Target, an HTH LytTR-type domain-containing protein: MQLKLFISPKEKERFVEIHSPSMDNDINHIIEAVQNTEKLTEINGRQEEDIYNLKIEDITTFRTFNKQVIAITKGEIYYIKYRLYELEQHLPTSFIRISKSEIVNRDAIIKLQLEPNGLIRIYLKNLDNDFTYSSRRYLKSIKERLSL

Starting minibinder: DRRFEEELDALLLDLFDELERLYEAGATAAQYRAAIRRYREIFEREIAPLGTPDQVAAARAKLQERIDRFFDADGDFDLQ

Structure prediction before any mutation:
Amino acid sequence: MQLKLFISPKEKERFVEIHSPSMDNDINHIIEAVQNTEKLTEINGRQEEDIYNLKIEDITTFRTFNKQVIAITKGEIYYIKYRLYELEQHLPTSFIRISKSEIVNRDAIIKLQLEPNGLIRIYLKNLDNDFTYSSRRYLKSIKERLSL
Amino acid sequence: DRRFEEELDALLLDLFDELERLYEAGATAAQYRAAIRRYREIFEREIAPLGTPDQVAAARAKLQERIDRFFDADGDFDLQ
């Protein structure tokens, strides 16, 4: 694969252009890297009166709780000021929306269990064998993102 | 013990699937309440007898948390 770089103060906009005879895993990796250059790496989370700067890569899941959004990381719960649809737009491609109430970190998934009714049971790290479900609405996206 | 958890997991899956189906159909608050009541009744009748008091208490809390999670989502449905 050939790499061409054009770096100059005269360039008006930054962009990436990919020329390939076909779509393959290497091209998909490059696309994801480009998409992730403008994504969040950290987010503020609240516990009671305290505000913590959380590393996005360490978060297991974002889910709704008491009309708010929480992040769970290393077994701790933090309140997040953003709605799930706002997070979805700014989170790295490793985070997958699995239902209207939850976005999970792909890297925190221990295993998936396909249910007879077509839903996916998702087991997450450090939650004592707890699991969550994908909704039917998100199944196509989940299968594509996880290569199912 | 394993039977209790398996039956609870199956109930939670069925409830979640039903709530999602109702959401896609534009269901009324009354329809949601009826479905939730039905699943609570199934739990108490069919599953609760299989568990210890502590297991049953934990399962009730889990059931309520999963219901709350559904309605606390980006959707703006108010279940009154």

All structures and binding outcomes here were computed predictions, not measurements.

## Variant 1: Y23Q

What Y23Q did to predicted binding, relative to the starting design, was reduce it. Binder Y23, in helix 1, had rested against target K100, and with glutamine the binder could not be placed reliably. The ring probably gave the lysine a better packing surface. The starting design remained the parent.

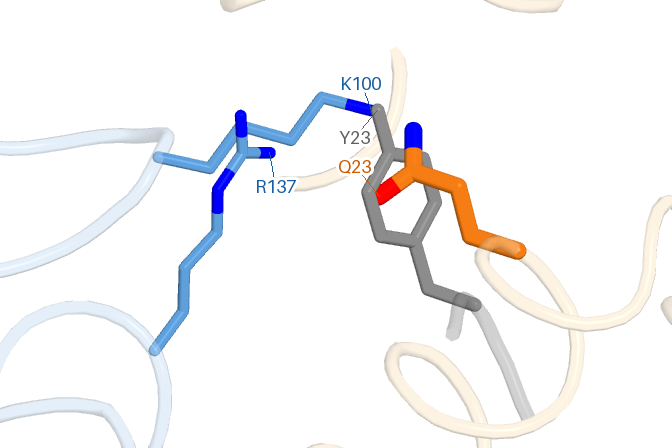
Y23Q, with the old side chain in gray, the new one in orange, and target K100 and R137 in blue. These views use one predicted model apiece and draw its polar contacts as dashes; a bond that most other predictions lack is treated as absent in the text.

## Variant 2: G75T

Given G75T, the model expected improved binding. Binder G75, in the loop after helix 3, had no stable contact, and threonine only grazed target K100. Elsewhere, binder E65 and D68 gained packing against target F65, and D68 formed a backbone hydrogen bond with target N66, while binder R69 lost its salt bridge to target E102. Replacing flexible glycine may have favored a different seating of helix 3. G75T was carried forward.

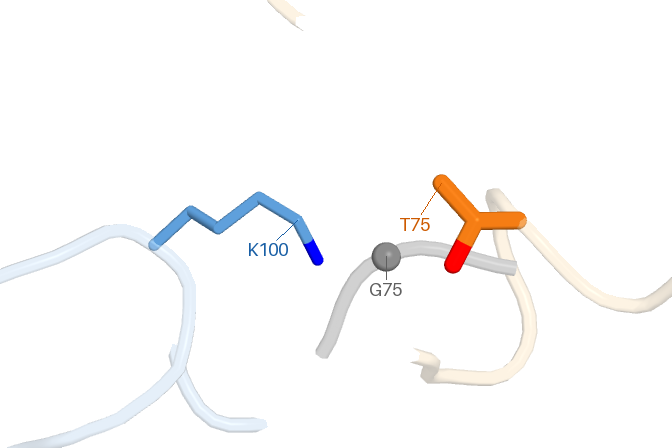
G75T and target K100, with the old binder laid onto the new pose.

## Variant 3: F16H/D68E/A73P

Basically, F16H/D68E/A73P pushed predicted binding upward. In helix 1, F16 had lain against target L119, Y133, S134 and S135; histidine kept the Y133 packing and hydrogen-bonded to the S134 backbone. In helix 3, E68 retained the aspartate's contacts. In the loop, A73 had only brushed target K67 and R83, whereas proline nestled against target K67, Q68, V69 and R83. The polar histidine and rigid proline were plausible contributors, but no swap was isolated. All three entered the parent.

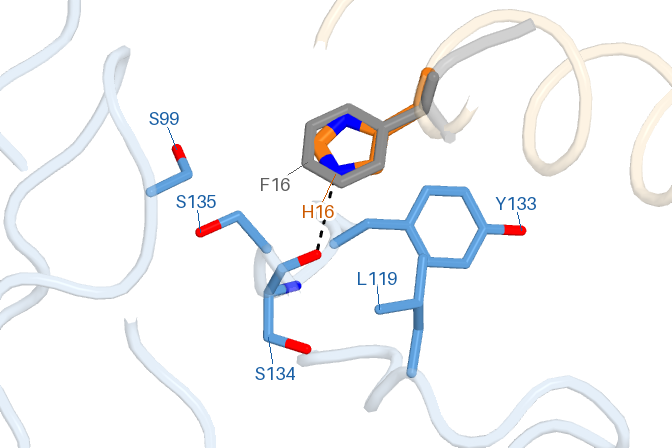
F16H beside target L119, Y133, S134 and S135.

## Variant 4: H16Y

What H16Y did to modelled binding was reduce it sharply. The parent's histidine had packed against target Y133 and bonded to the backbone of target S134; tyrosine gave no dependable complex. Phenylalanine had fitted here earlier, so tyrosine's added hydroxyl and length seemed likelier problems than its ring. The swap was dropped.

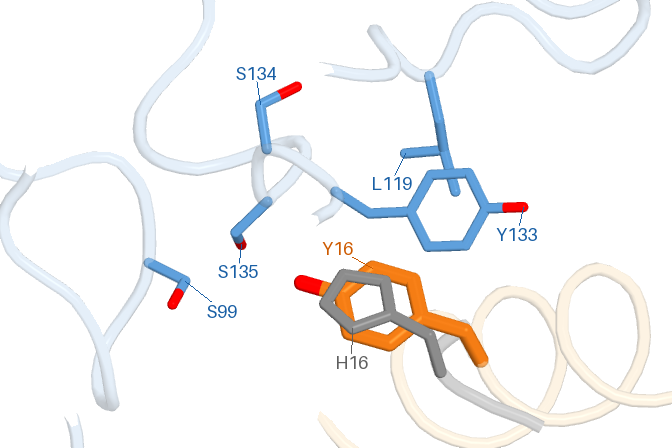
H16Y beside target L119, Y133, S134 and S135.

## Variant 5: R66K/D74Y

Given R66K/D74Y, the model expected greatly diminished binding, and it found no convincing placement. In helix 3, R66 had paired with target D130 and hydrogen-bonded to the backbone of target F131. In the loop, D74 had formed a salt bridge with target R83. Lysine lacked arginine's forked hydrogen-bonding group and tyrosine lacked aspartate's charge, so either could have been responsible. The parent stood.

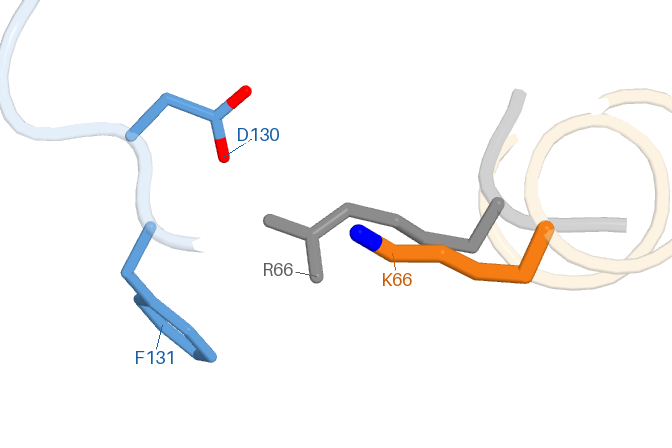
R66K with target D130 and F131.

## Variant 6: L12F/L13F/R69S

L12F/L13F/R69S pushed predicted binding far downward, leaving the binder's position uncertain. In helix 1, L12 had only skimmed target Y133, but L13 had sat among target E115, N117, L119 and Y133. In helix 3, R69 had made a salt bridge to target D130 and a hydrogen bond to the backbone of target F131. Crowding by the phenylalanines or serine's short reach could have explained the fall. None was kept.

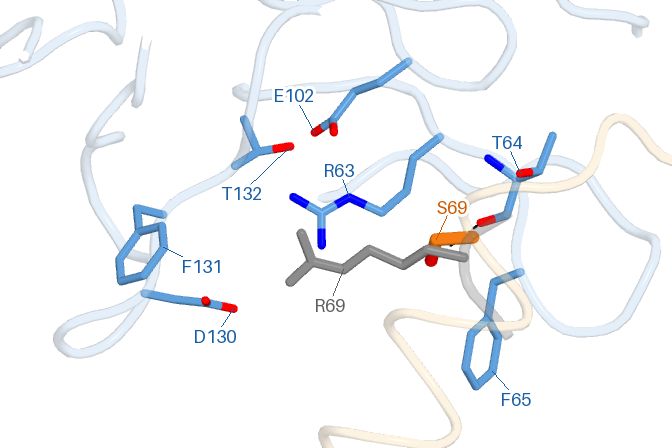
R69S with target R63, T64, D130 and F131.

## Variant 7: L13Y/R66H

Relative to the parent, L13Y/R66H greatly reduced computed binding, and no trustworthy complex emerged. Tyrosine may have been too bulky for leucine's place against target L119 and Y133. Histidine, shorter than arginine and mostly neutral, was unlikely to preserve the salt bridge to target D130. The two effects could not be separated, and both swaps were discarded.

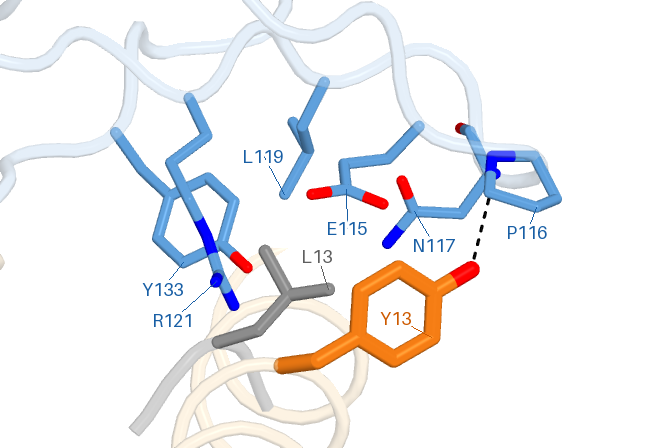
L13Y among target E115, N117, L119 and Y133.

## Variant 8: D78A

Given D78A, the model expected much weaker binding. D78, near the end of the binder's terminal loop, had formed a salt bridge with target K67, and the alanine variant could not be docked with confidence. This lone swap suggested that the charge pair helped pin the tail to the target. The parent kept D78.

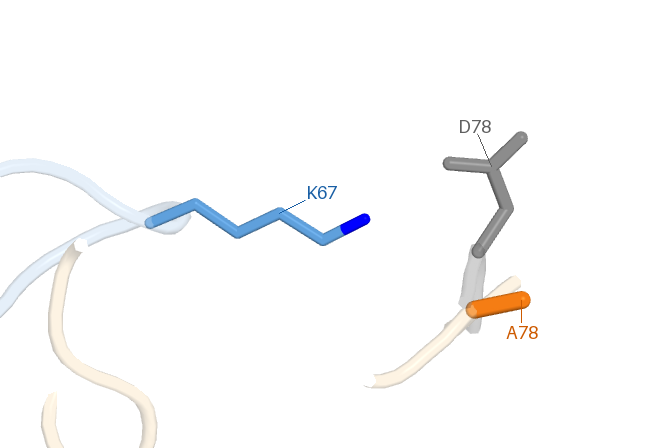
D78A and target K67, with the variant laid onto the earlier design's pose.

## Variant 9: H16N/D72E

Basically, H16N/D72E drove predicted binding steeply downward, with no reliable arrangement of the chains. Asparagine could still form hydrogen bonds but lacked the ring that H16 had laid against target Y133. In the loop, D72 had contacted target T64 and paired with target K100; glutamate kept the charge on a longer arm. Shape may have mattered at either site. The parent was unchanged.

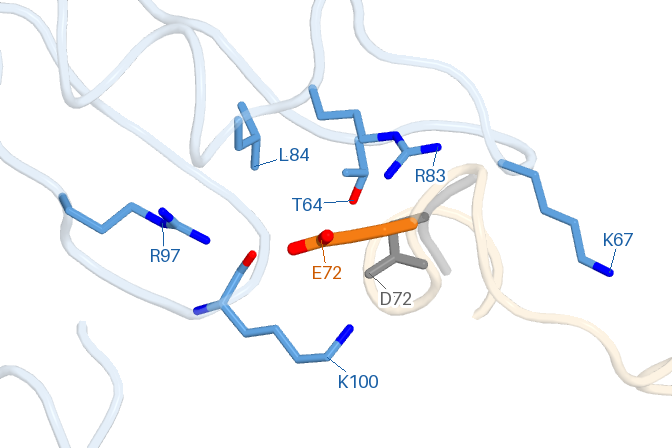
D72E with target T64, K67, R83 and K100.

## Variant 10: E20S/E46R

What E20S/E46R did to predicted binding was improve it. In helix 1, E20 had leaned on target S135, which serine scarcely reached. Position 46, in helix 2, had no lasting target contact before or after. Binder H16 gained a hydrogen bond to the backbone of target Y133, and binder Y23 and E24 gained packing on target S101 and K100, respectively, although E24 lost its salt bridge to target R137. The smaller serine may have let helix 1 settle closer, but an indirect effect of R46 remained possible. Both were carried forward.

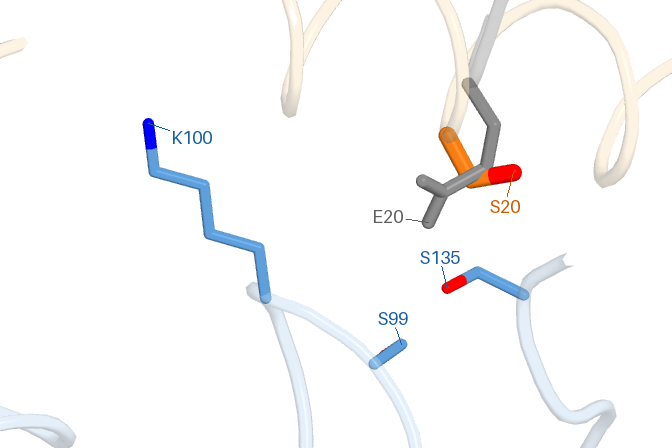
E20S near target S99, K100 and S135.

## Variant 11: E65D/F70Y/D74L

Given E65D/F70Y/D74L, the model expected severely diminished binding and could not seat the binder reliably. In helix 3, E65 had packed against target F65, while F70 had lightly contacted target T64 and S101. Leucine could not maintain the salt bridge from binder D74 to target R83. That loss was shared with variant 5, making it a suspect, though the shortened acid or added hydroxyl could also have hurt. The parent was retained.

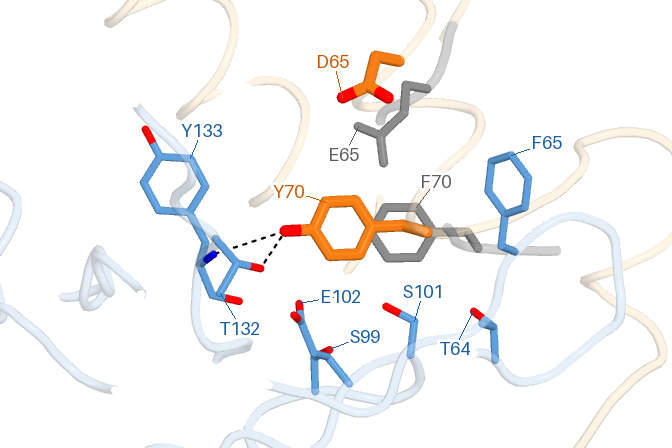
F70Y and E65D with target T64, F65 and S101.

## Variant 12: E68Q

E68Q pushed modelled binding upward. Like glutamate, glutamine at this helix 3 position packed against target F65 and N66 and shared a backbone hydrogen bond with N66. Nearby, binder D72 gained a salt bridge with target R83. The unchanged local contacts did not explain the gain, though removing a charge beside the acidic tail might have helped that loop settle. This variant became the parent.

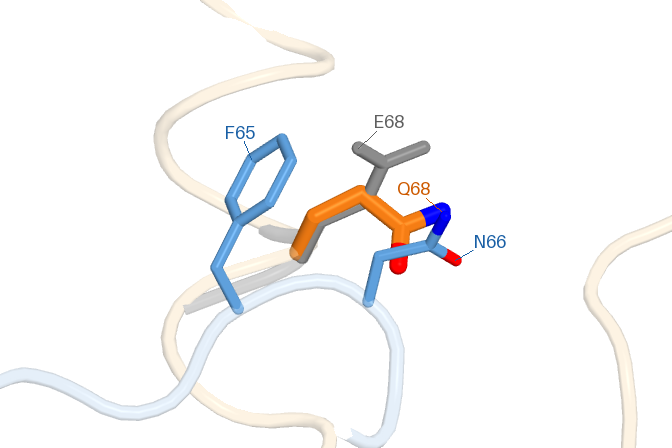
E68Q against target F65 and N66.

## Variant 13: S20E/R33Q/T75I

What S20E/R33Q/T75I did to computed binding was cut it heavily. Glutamate again packed against target S135, position 33 in helix 2 still made no steady contact, and I75 traded threonine's packing on target K67 for a backbone hydrogen bond. Binder H16 lost its bond to the target Y133 backbone, and binder Y23 its packing on target S101. That undid gains from variant 10, pointing to position 20 without isolating it. None was adopted.

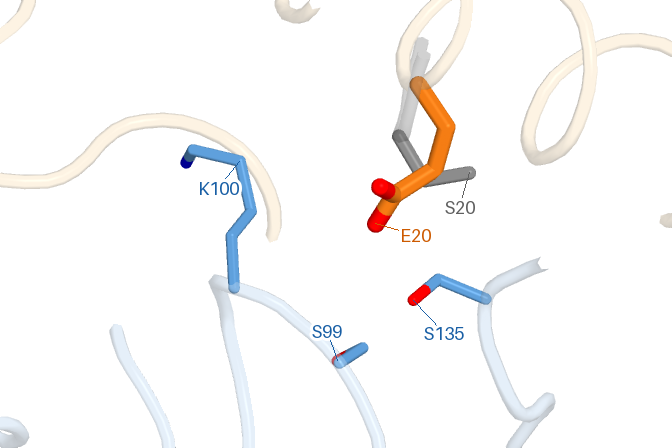
S20E near target S99, K100 and S135.

## Variant 14: F71W/D72P

Given F71W/D72P, the model expected far poorer binding. At the start of the loop, F71 had packed against target N66 and K67, with a backbone hydrogen bond to K67; tryptophan merely grazed N66. D72 had engaged target T64 and R83, whereas proline only brushed target K67. The larger ring, the lost charge or proline's constrained backbone could each have displaced the loop. The parent stayed.

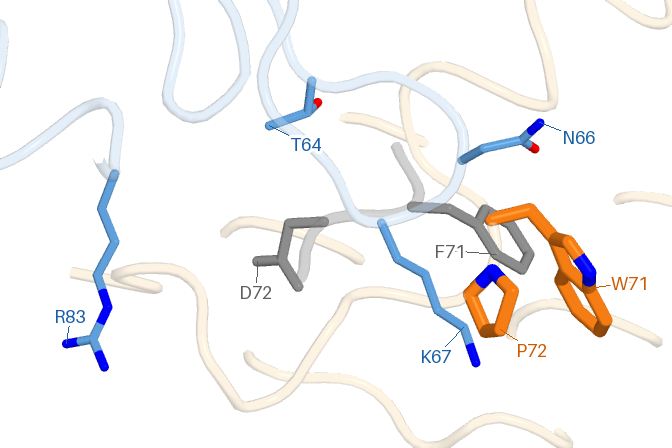
F71W and D72P with target T64, N66, K67 and R83.

## Variant 15: P73L

Basically, P73L sent predicted binding sharply downward. Leucine kept proline's packing against target K67 and R83 but lost target Q68 and V69, and binder F71 no longer packed on target N66. Alanine had also made little contact here, so proline's compact ring and fixed backbone probably counted for more than hydrophobic bulk. P73 was retained.

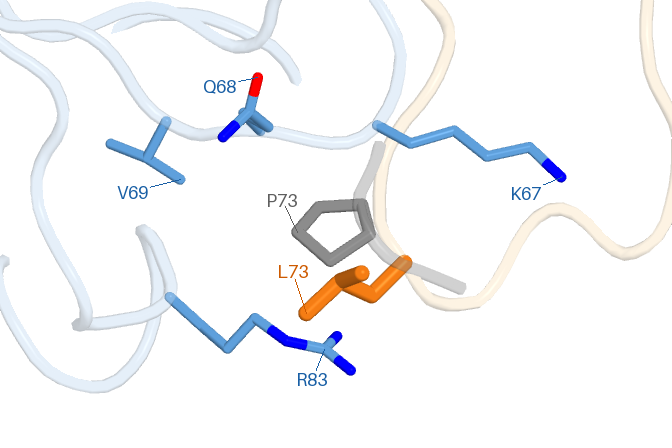
P73L among target K67, Q68, V69 and R83.

## Variant 16: Q68D

Relative to the parent, Q68D reduced predicted binding by a wide margin. Aspartate kept the packing on target F65 and the backbone bond with target N66, but no longer packed against N66. The salt bridge from binder D72 to target R83 also disappeared. Taken with variant 12, this suggested that both length and neutrality suited the position. Glutamine stayed.

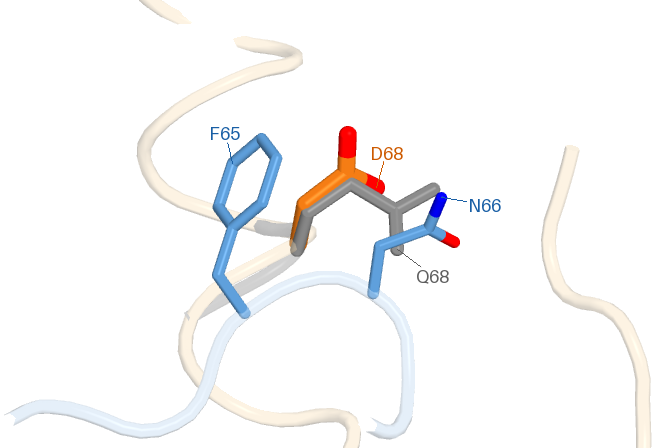
Q68D against target F65 and N66.

## Variant 17: Y23D/F70Y

Given Y23D/F70Y, the model expected greatly diminished binding. Aspartate still touched target K100 but lost tyrosine's backbone hydrogen bond to it and the packing on target S101. Binder position 70 remained marginal, now skimming only target S101. Losing the Y23 ring was the likelier cause in light of variant 1, although F70Y was never tested alone. Neither was kept.

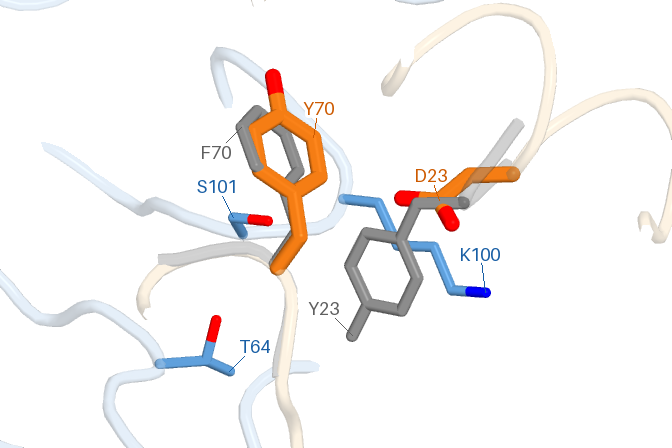
Y23D and F70Y with target T64, K100 and S101.

## Variant 18: L13Q

L13Q pushed computed binding far downward. Leucine had fitted against target E115, N117, L119 and Y133, and glutamine left no credible complex. Since glutamine was similar in size but polar, the patch appeared to need a nonpolar partner. The aromatic swaps in variants 6 and 7 hinted at a size limit too, though neither came alone. The parent kept L13.

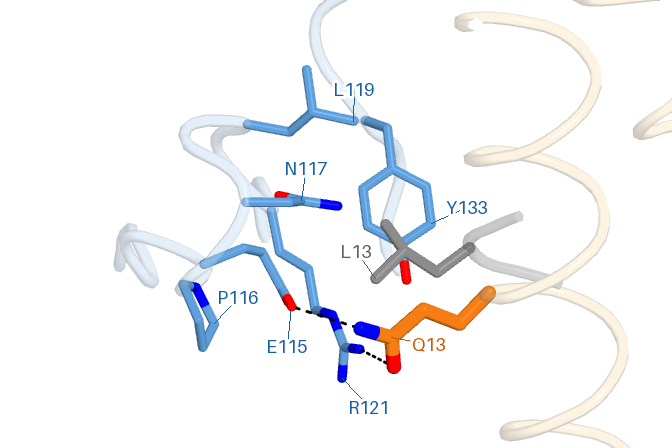
L13Q among target E115, N117, L119 and Y133.

## Final design

The best design was variant 12, which carried F16H/E20S/E46R/D68Q/A73P/G75T relative to the start. It was predicted to bind far better than the starting design, with a confidently modelled interface.

Final sequence: DRRFEEELDALLLDLHDELSRLYEAGATAAQYRAAIRRYREIFERRIAPLGTPDQVAAARAKLQERIQRFFDPDTDFDLQ

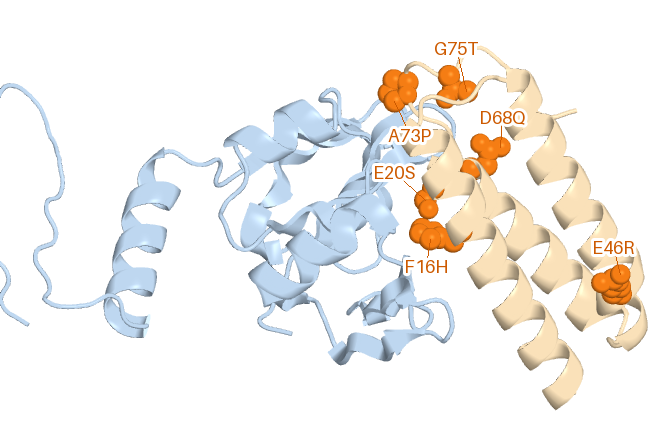
The final complex, with the target in pale blue, the binder in pale orange and side chains that differ from the start as orange spheres.

## What the predictions favored

On binder helix 1, the predictions favored leucine at 13 against target L119 and Y133, histidine at 16 to bond with the target backbone at Y133 and S134, and tyrosine at 23 against target K100. A small residue at 20 also looked helpful, though only in combined swaps.

On helix 3 and the tail, they favored neutral glutamine at 68 against target F65 and N66, proline at 73 against target K67 to V69, threonine over glycine at 75, and an acid at 78 for target K67. Combined swaps gave weaker support for keeping binder R66 and R69 near target D130 and F131, binder F71 against target N66 and K67, and binder D72 and D74 paired with target R83.

The clearest things to avoid were glutamine at binder 13 or 23, tyrosine at 16, an acid at 68, leucine at 73 and loss of the charge at 78.